The starting design is a 68-residue helical minibinder that lays its third helix against a DUF86 domain-containing protein from the FCB group, at a site made of helices and a short loop. All structures here are computed, and each mutation's effect on binding is judged from a model of the interface rather than measured.

Target sequence: MSVRSDAIFVLHILDAADKIAAYVKDLSEDAFRERSMVHDAVIRQIEIIGEATKNLSPEFRASHSAIPWGDMAGMRDKLIHGYMGVDLQAVWDTARDDVPALSSYLRRVVGSGEGSNGT

Starting binder: MKDFERLAVRTVKRVVDEYPGLTMAQLQRRARRAFRREAGDGVTEREVEIADDLMDVLVTVALRRLRQ

Predicted complex (target, then binder):
């Protein structure tokens, strides 16, 4: 898969992360738990992040090998407990901690790095 | 993996292992401080910024693995 395709998947991750940030902005965890439509919206964006991560090339992942890509790609799977439904604590933690951290990293190394102009 | 990235990975492993009762934010702050102390002048400002973001990710994953 080409570098051009990886850039598209990174943009999908960053866009989904921006939406998650907007959905949970200024919410407490308690307020989040009361808003089922926000849960659904956040989970949908987490699924998008996981799928985009799975589509990143082996070359891209090797260039950023300190990131645990398996954990990122499986992000949605840890939120659903089969028949018992959604783990709201895990959704909240993923939305507030994991997603912003991954987004900040990707913005720094891809979006702001302007290609190969490192020192 | 670059040298500063290997340092970031080792630092998070050490901090999470040494301070199992701390919060995510506390672990992230400790990891950032420990990284800077060990790296000293051997890293650029850009590398520190990348390492900080990397360590934030690594702490979130480490804590989630411990709680599964």
């Amino acid at each position: 898969m080409s570098v051009r395709s990886d850039a598209i998947f990174v943009l999908h991750i960053l866009d989904a992360a921006d939406k998650i940030a907007a959905y949970v902005k200024d919410l407490s965890e308690d307020a989040f738990r009361e808003r089922s439509m926000v849960h659904d919206a956040v989970i949908r964006q987490i699924e998008i992040i996981g799928e985009a991560t799975k589509n990143l090339s082996p070359e891209f992942r090797a260039s950023h090998s300190a990131i645990p890509w398996g954990d990122m790609a499986g992000m949605r799977d840890k939120l659903i407990h089969g028949y018992m439904g959604v783990d709201l604590q895990a959704v909240w933690d993923t939305a507030r901690d994991d997603v912003p951290a991954l987004s900040s990293y990707l913005r720094r190394v891809v979006g702001s790095g302007e290609g190969s102009n490192g020192t | 993996m670059k040298d500063f990235e290997r340092l970031a990975v080792r630092t998070v492993k050490r901090v999470v292992d040494e301070y199992p009762g701390l919060t995510m934010a506390q672990l992230q702050r400790r990891a950032r401080r420990a990284f800077r102390r060990e790296a000293g002048d051997g890293v650029t400002e850009r590398e520190v910024e990348i390492a900080d973001d990397l360590m934030d990710v690594l702490v979130t994953v480490a804590l989630r693995r411990l709680r599964q």

Along that helix, the binder's Leu54, Val57, Leu58 and Val61 cover a largely nonpolar patch that includes target Ala66, Ile67, Pro68, Ala101 and Tyr105. On one side, binder Glu49 and Asp53 form salt bridges with target Arg108. On the other, binder Arg64 and Arg65 pair with target Asp98 and Asp71. Each mutant is made from the current lead, initially this design, and compared with it.

The first mutation, T60I, replaces a third-helix threonine that rests against target Asp97 and Asp98. Predicted binding is stronger, and the mutant becomes the current lead. Ile60 meets the same aspartates, while binder Val57 gains a contact with target Pro68. The larger side chain probably fits more snugly against the aspartates' carbon atoms.

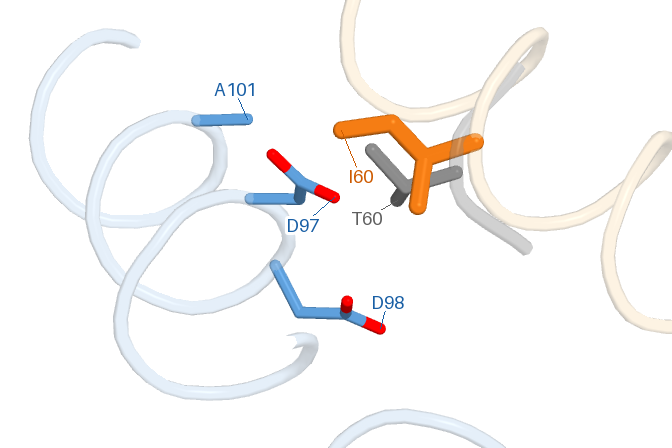
T60I, with the old side chain in gray, the new one in orange, and target Asp97, Asp98 and Ala101 in blue. Dashes in these pictures mark polar contacts in a single prediction; the text goes by what most predictions agree on, which may be fewer bonds.

D53E lengthens an aspartate that hydrogen-bonds to target Ser104, lies against Tyr105 and pairs with Arg108. The mutant has far weaker predicted binding. It cannot be placed reliably on the target, and since the charge is unchanged, the position seems to depend on aspartate's shorter reach.

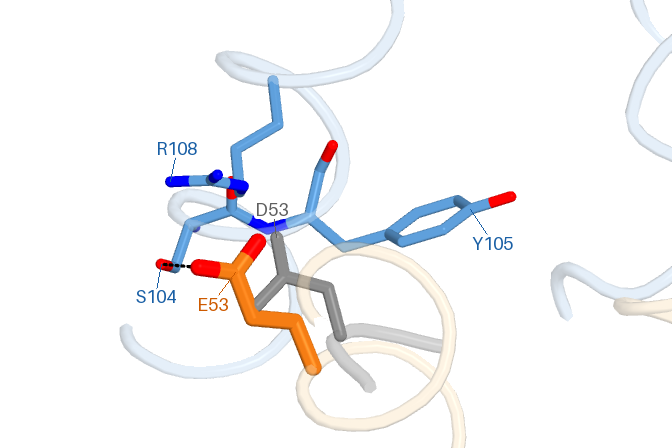
D53E beside target Ser104, Tyr105 and Arg108.

M1G removes the binder's N-terminal side chain, which leans on target Ala66. Predicted binding becomes much weaker. Glycine holds no lasting contact, and a new hydrogen bond from binder Glu5 to target Tyr105 apparently cannot make up for the lost methionine packing.

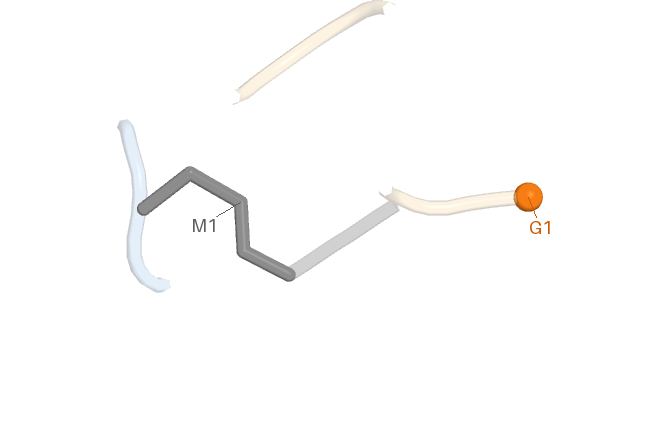
M1G, with the old binder overlaid on the new pose.

In the middle of the third helix, L58F puts an aromatic ring where leucine touches target Pro68. The result is far weaker predicted binding. No dependable pose emerges, perhaps because the rigid ring is too bulky to sit against the target's loop.

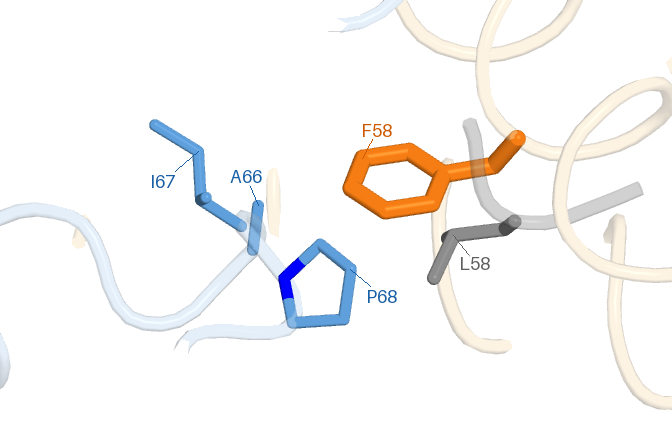
L58F near target Ala66, Ile67 and Pro68.

M24P changes a second-helix methionine that reaches target Asp97. Binding is predicted to be weaker. Proline does not maintain that contact, and its constrained backbone may also disturb the helix.

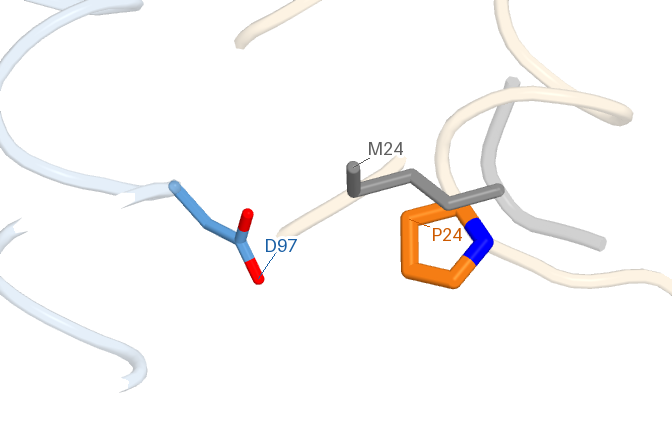
M24P with target Asp97.

E5D shortens a first-helix glutamate that only grazes target Ala66 and Tyr105. Predicted binding is much weaker, and the binder's placement becomes uncertain. Such light contacts do not explain so large an effect.

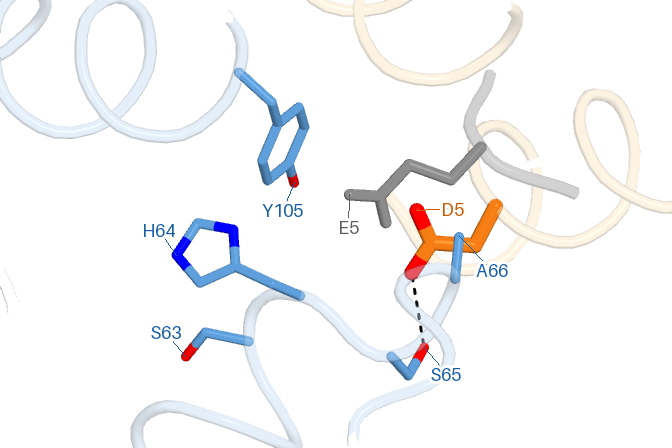
E5D near target Ser63, His64, Ser65, Ala66 and Tyr105.

Near the end of the third helix, R65L exchanges the arginine paired with target Asp71 for a nonpolar residue. This makes predicted binding far weaker. The model finds no convincing arrangement, plausibly because leucine offers the aspartate no positive charge.

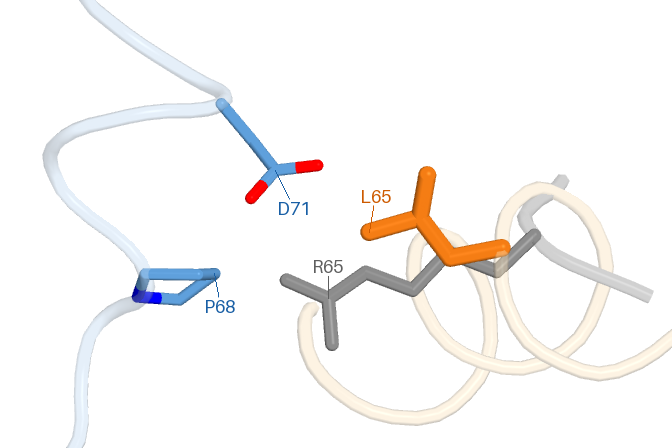
R65L overlaid on the earlier design's pose, with target Pro68 and Asp71.

V9E introduces a charge at a first-helix valine that brushes target Ala66. Much weaker binding is predicted. Glu9 still only skims that alanine, while binder Arg46 picks up a contact with target Ser112. The contacts say little, though a carboxylate may be costly in a place suited to valine.

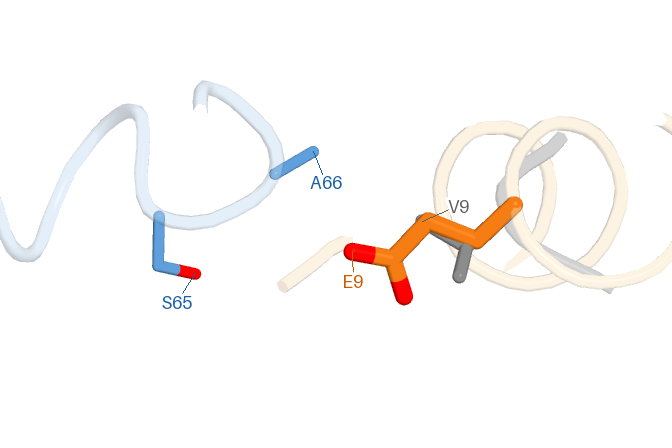
V9E near target Ser65 and Ala66.

L54Y enlarges the leucine nestled among target Ala66, Ile67 and Tyr105. Predicted binding is far weaker, with no well-defined complex. The space probably cannot accommodate tyrosine's ring and polar hydroxyl.

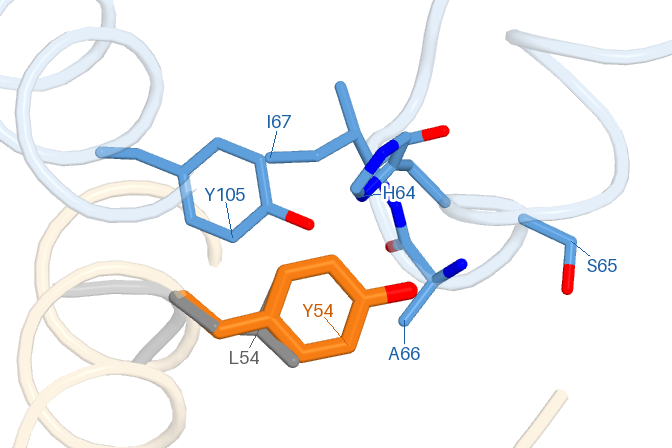
L54Y overlaid on the earlier design's pose, with target His64 through Ile67 and Tyr105.

R64N replaces an arginine that, in the current lead, pairs with target Asp98 but also lies near the positive charge of target Lys78. The mutant is predicted to bind much more weakly. Its pose is unresolved, but losing the salt bridge likely outweighs any relief from repulsion.

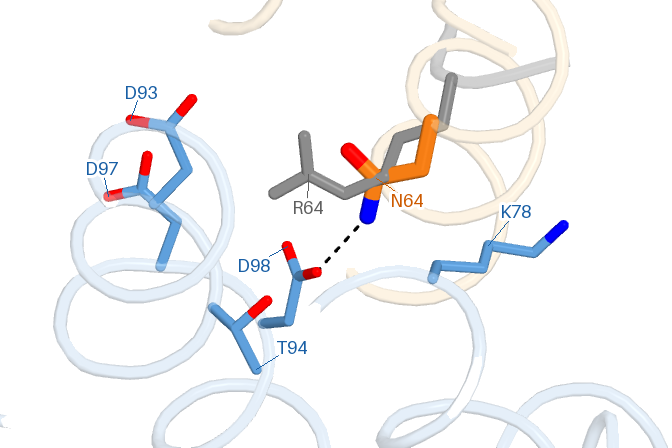
R64N among target Lys78, Asp93, Thr94, Asp97 and Asp98.

D53N puts a neutral amide in place of the aspartate that engages target Ser104, Tyr105 and Arg108. Predicted binding comes out far weaker, and the binder has no reliable placement. Asparagine is about the same size but cannot form the salt bridge. Taken with D53E, this suggests that both charge and length matter.

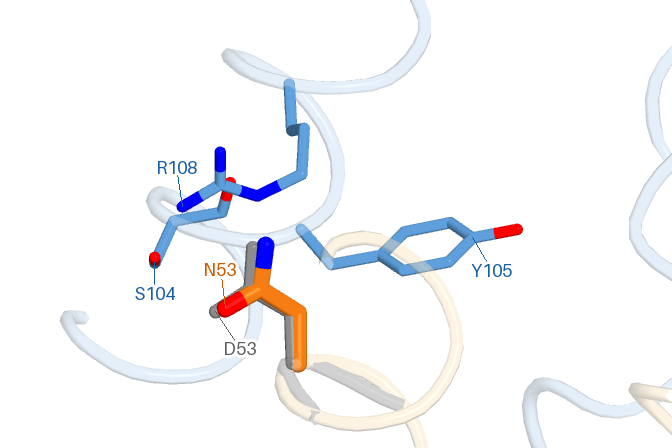
D53N overlaid on the earlier design's pose, with target Ser104, Tyr105 and Arg108.

R65K substitutes lysine for the arginine that pairs with target Asp71. Predicted binding is about the same, so the current lead keeps its arginine. Lys65 preserves the salt bridge, and the contrast with leucine suggests that positive charge is the main requirement here.

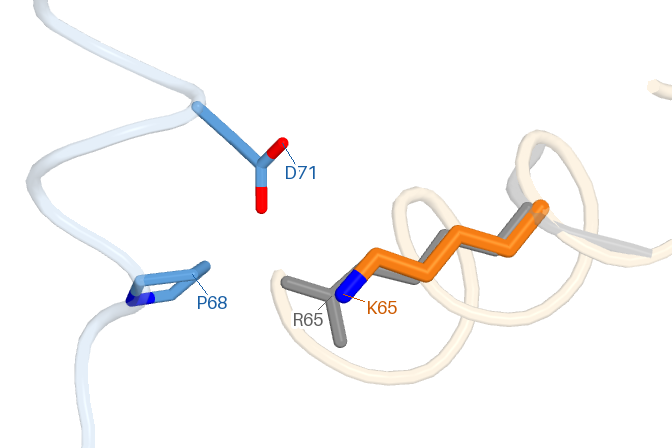
R65K beside target Pro68 and Asp71.

M1S places a small polar residue where methionine meets target Ala66. Binding is predicted to be much weaker. As with glycine, the contact disappears and binder Glu5 gains a hydrogen bond to target Tyr105. Both results point to a role for methionine's long nonpolar side chain.

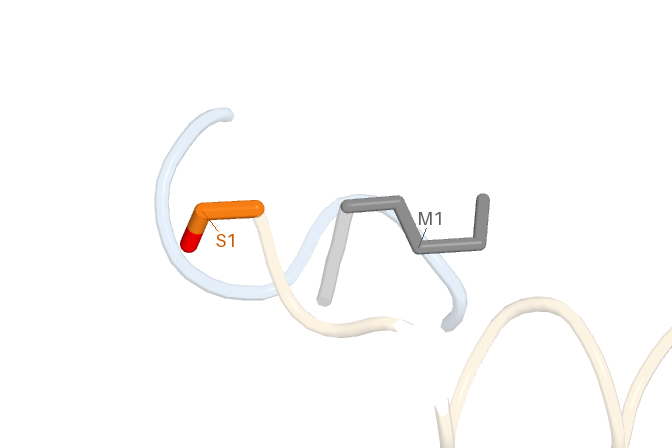
M1S, with the old binder overlaid on the new pose.

D3E lengthens a first-helix aspartate that has no persistent contact with the target. Predicted binding is stronger, and the current lead now carries T60I+D3E. Glu3 has no regular target partner either, and binder Val57 loses its contact with target Pro68. The contacts do not account for the gain, although glutamate's greater tendency to form helices could help the binder's fold.

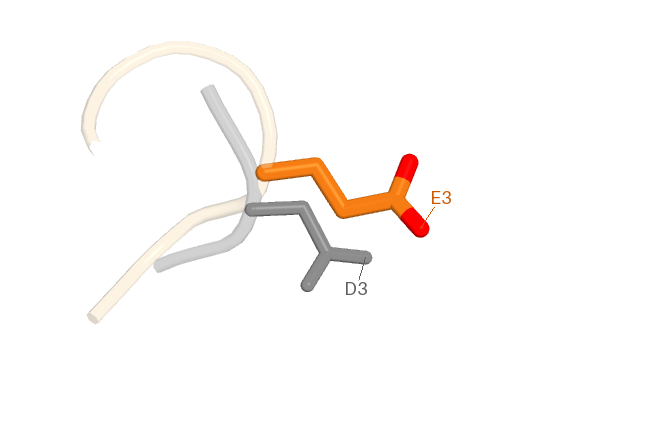
D3E, with no target residue close enough to be drawn.

R46E reverses the charge of a third-helix arginine that now only lightly touches target Arg108, Val109 and Ser112. Far weaker predicted binding follows, even though Glu46 forms a hydrogen bond to target Ser112. One possibility is that another acid near binder Glu49 upsets the charge pairing around target Arg108. A new hydrogen bond alone is no assurance of improvement.

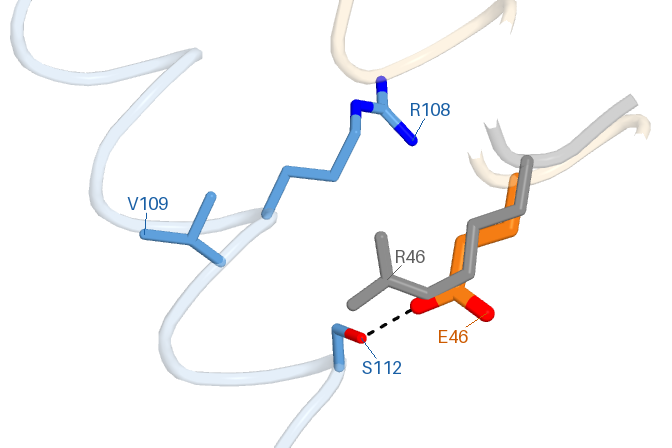
R46E near target Arg108, Val109 and Ser112.

T11I makes a first-helix position more hydrophobic, replacing a threonine with no stable target contact. Predicted binding is much weaker. Isoleucine does not engage the target either, so the cause may lie in how the binder's own helices pack.

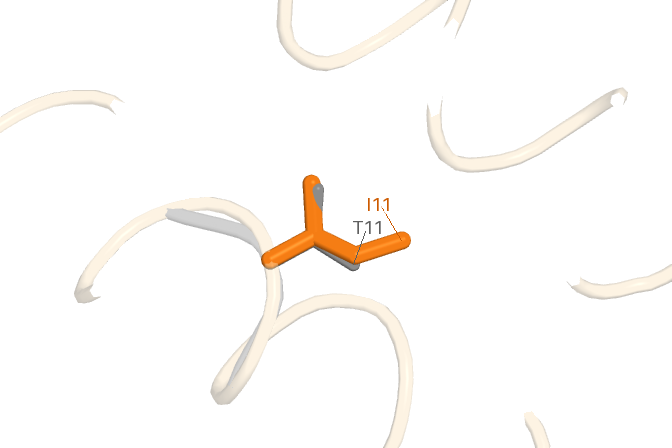
T11I, with no target residue near enough to show.

L66R puts a charge on a third-helix position where leucine has no consistent target partner. The prediction is for far weaker binding. Arginine finds no partner either, leaving the result unexplained by contacts, though the leucine may support the binder's fold.

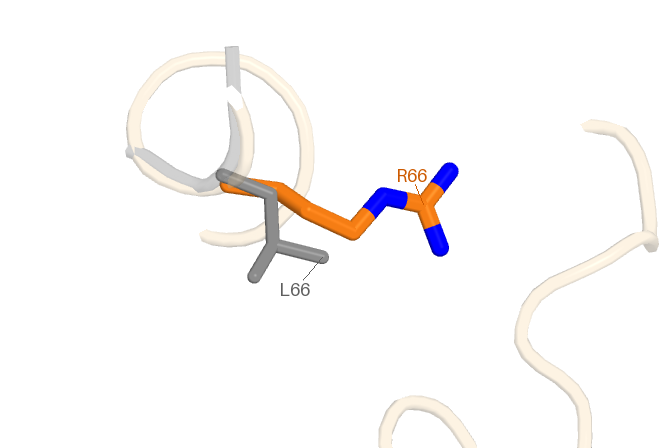
L66R, with no target residue within drawing range.

D53E is tried again, now on the T60I+D3E background, where the aspartate still meets target Ser104, Tyr105 and Arg108. Predicted binding is once more far weaker, with no trustworthy pose. The extra methylene seems just as hard to accommodate in this setting.

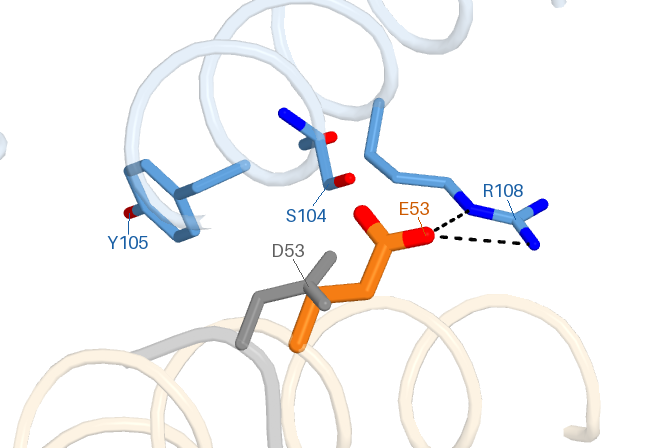
D53E with target Ser104, Tyr105 and Arg108.

The best design overall is T60I+D3E. Its predicted binding is far stronger than that of the starting design, and its interface is modelled with confidence.

Final binder: MKEFERLAVRTVKRVVDEYPGLTMAQLQRRARRAFRREAGDGVTEREVEIADDLMDVLVIVALRRLRQ

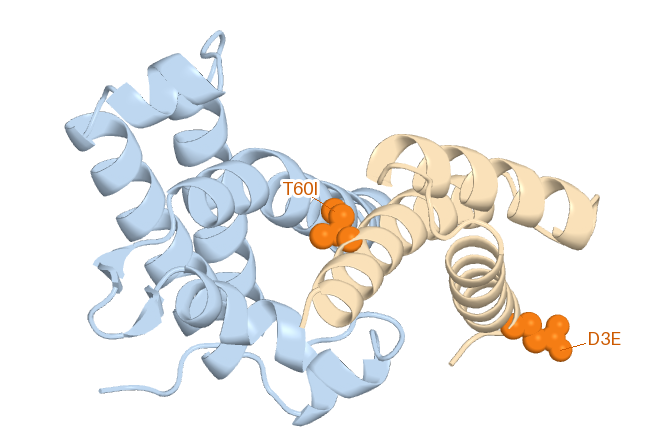
The whole final complex, with the target in pale blue, the binder in pale orange, and the changed side chains Glu3 and Ile60 as orange spheres.

For this target, the predictions favor a helix with an aliphatic center and complementary charges on either side. Binder Leu54, Val57, Leu58 and Val61 cover the patch around target Ala66, Ile67 and Pro68, and isoleucine is preferred to threonine at position 60, against target Asp97 and Asp98. On one flank, binder position 53 calls for aspartate, which hydrogen-bonds to target Ser104 and joins binder Glu49 in pairing with target Arg108. On the other, the predictions favor arginine at position 64 for target Asp98, and arginine or lysine at 65 for target Asp71. Outside this helix, they favor methionine at binder positions 1 and 24 and glutamate at 3.

The changes to avoid, by the same predictions, are aromatic rings at binder positions 54 and 58, a longer or neutral side chain at 53, and loss of positive charge at 64 or 65. Binder Glu5, Val9, Thr11, Arg46 and Leu66 are also best kept: they touch the target little or not at all, yet the substitution tried at each makes predicted binding much weaker.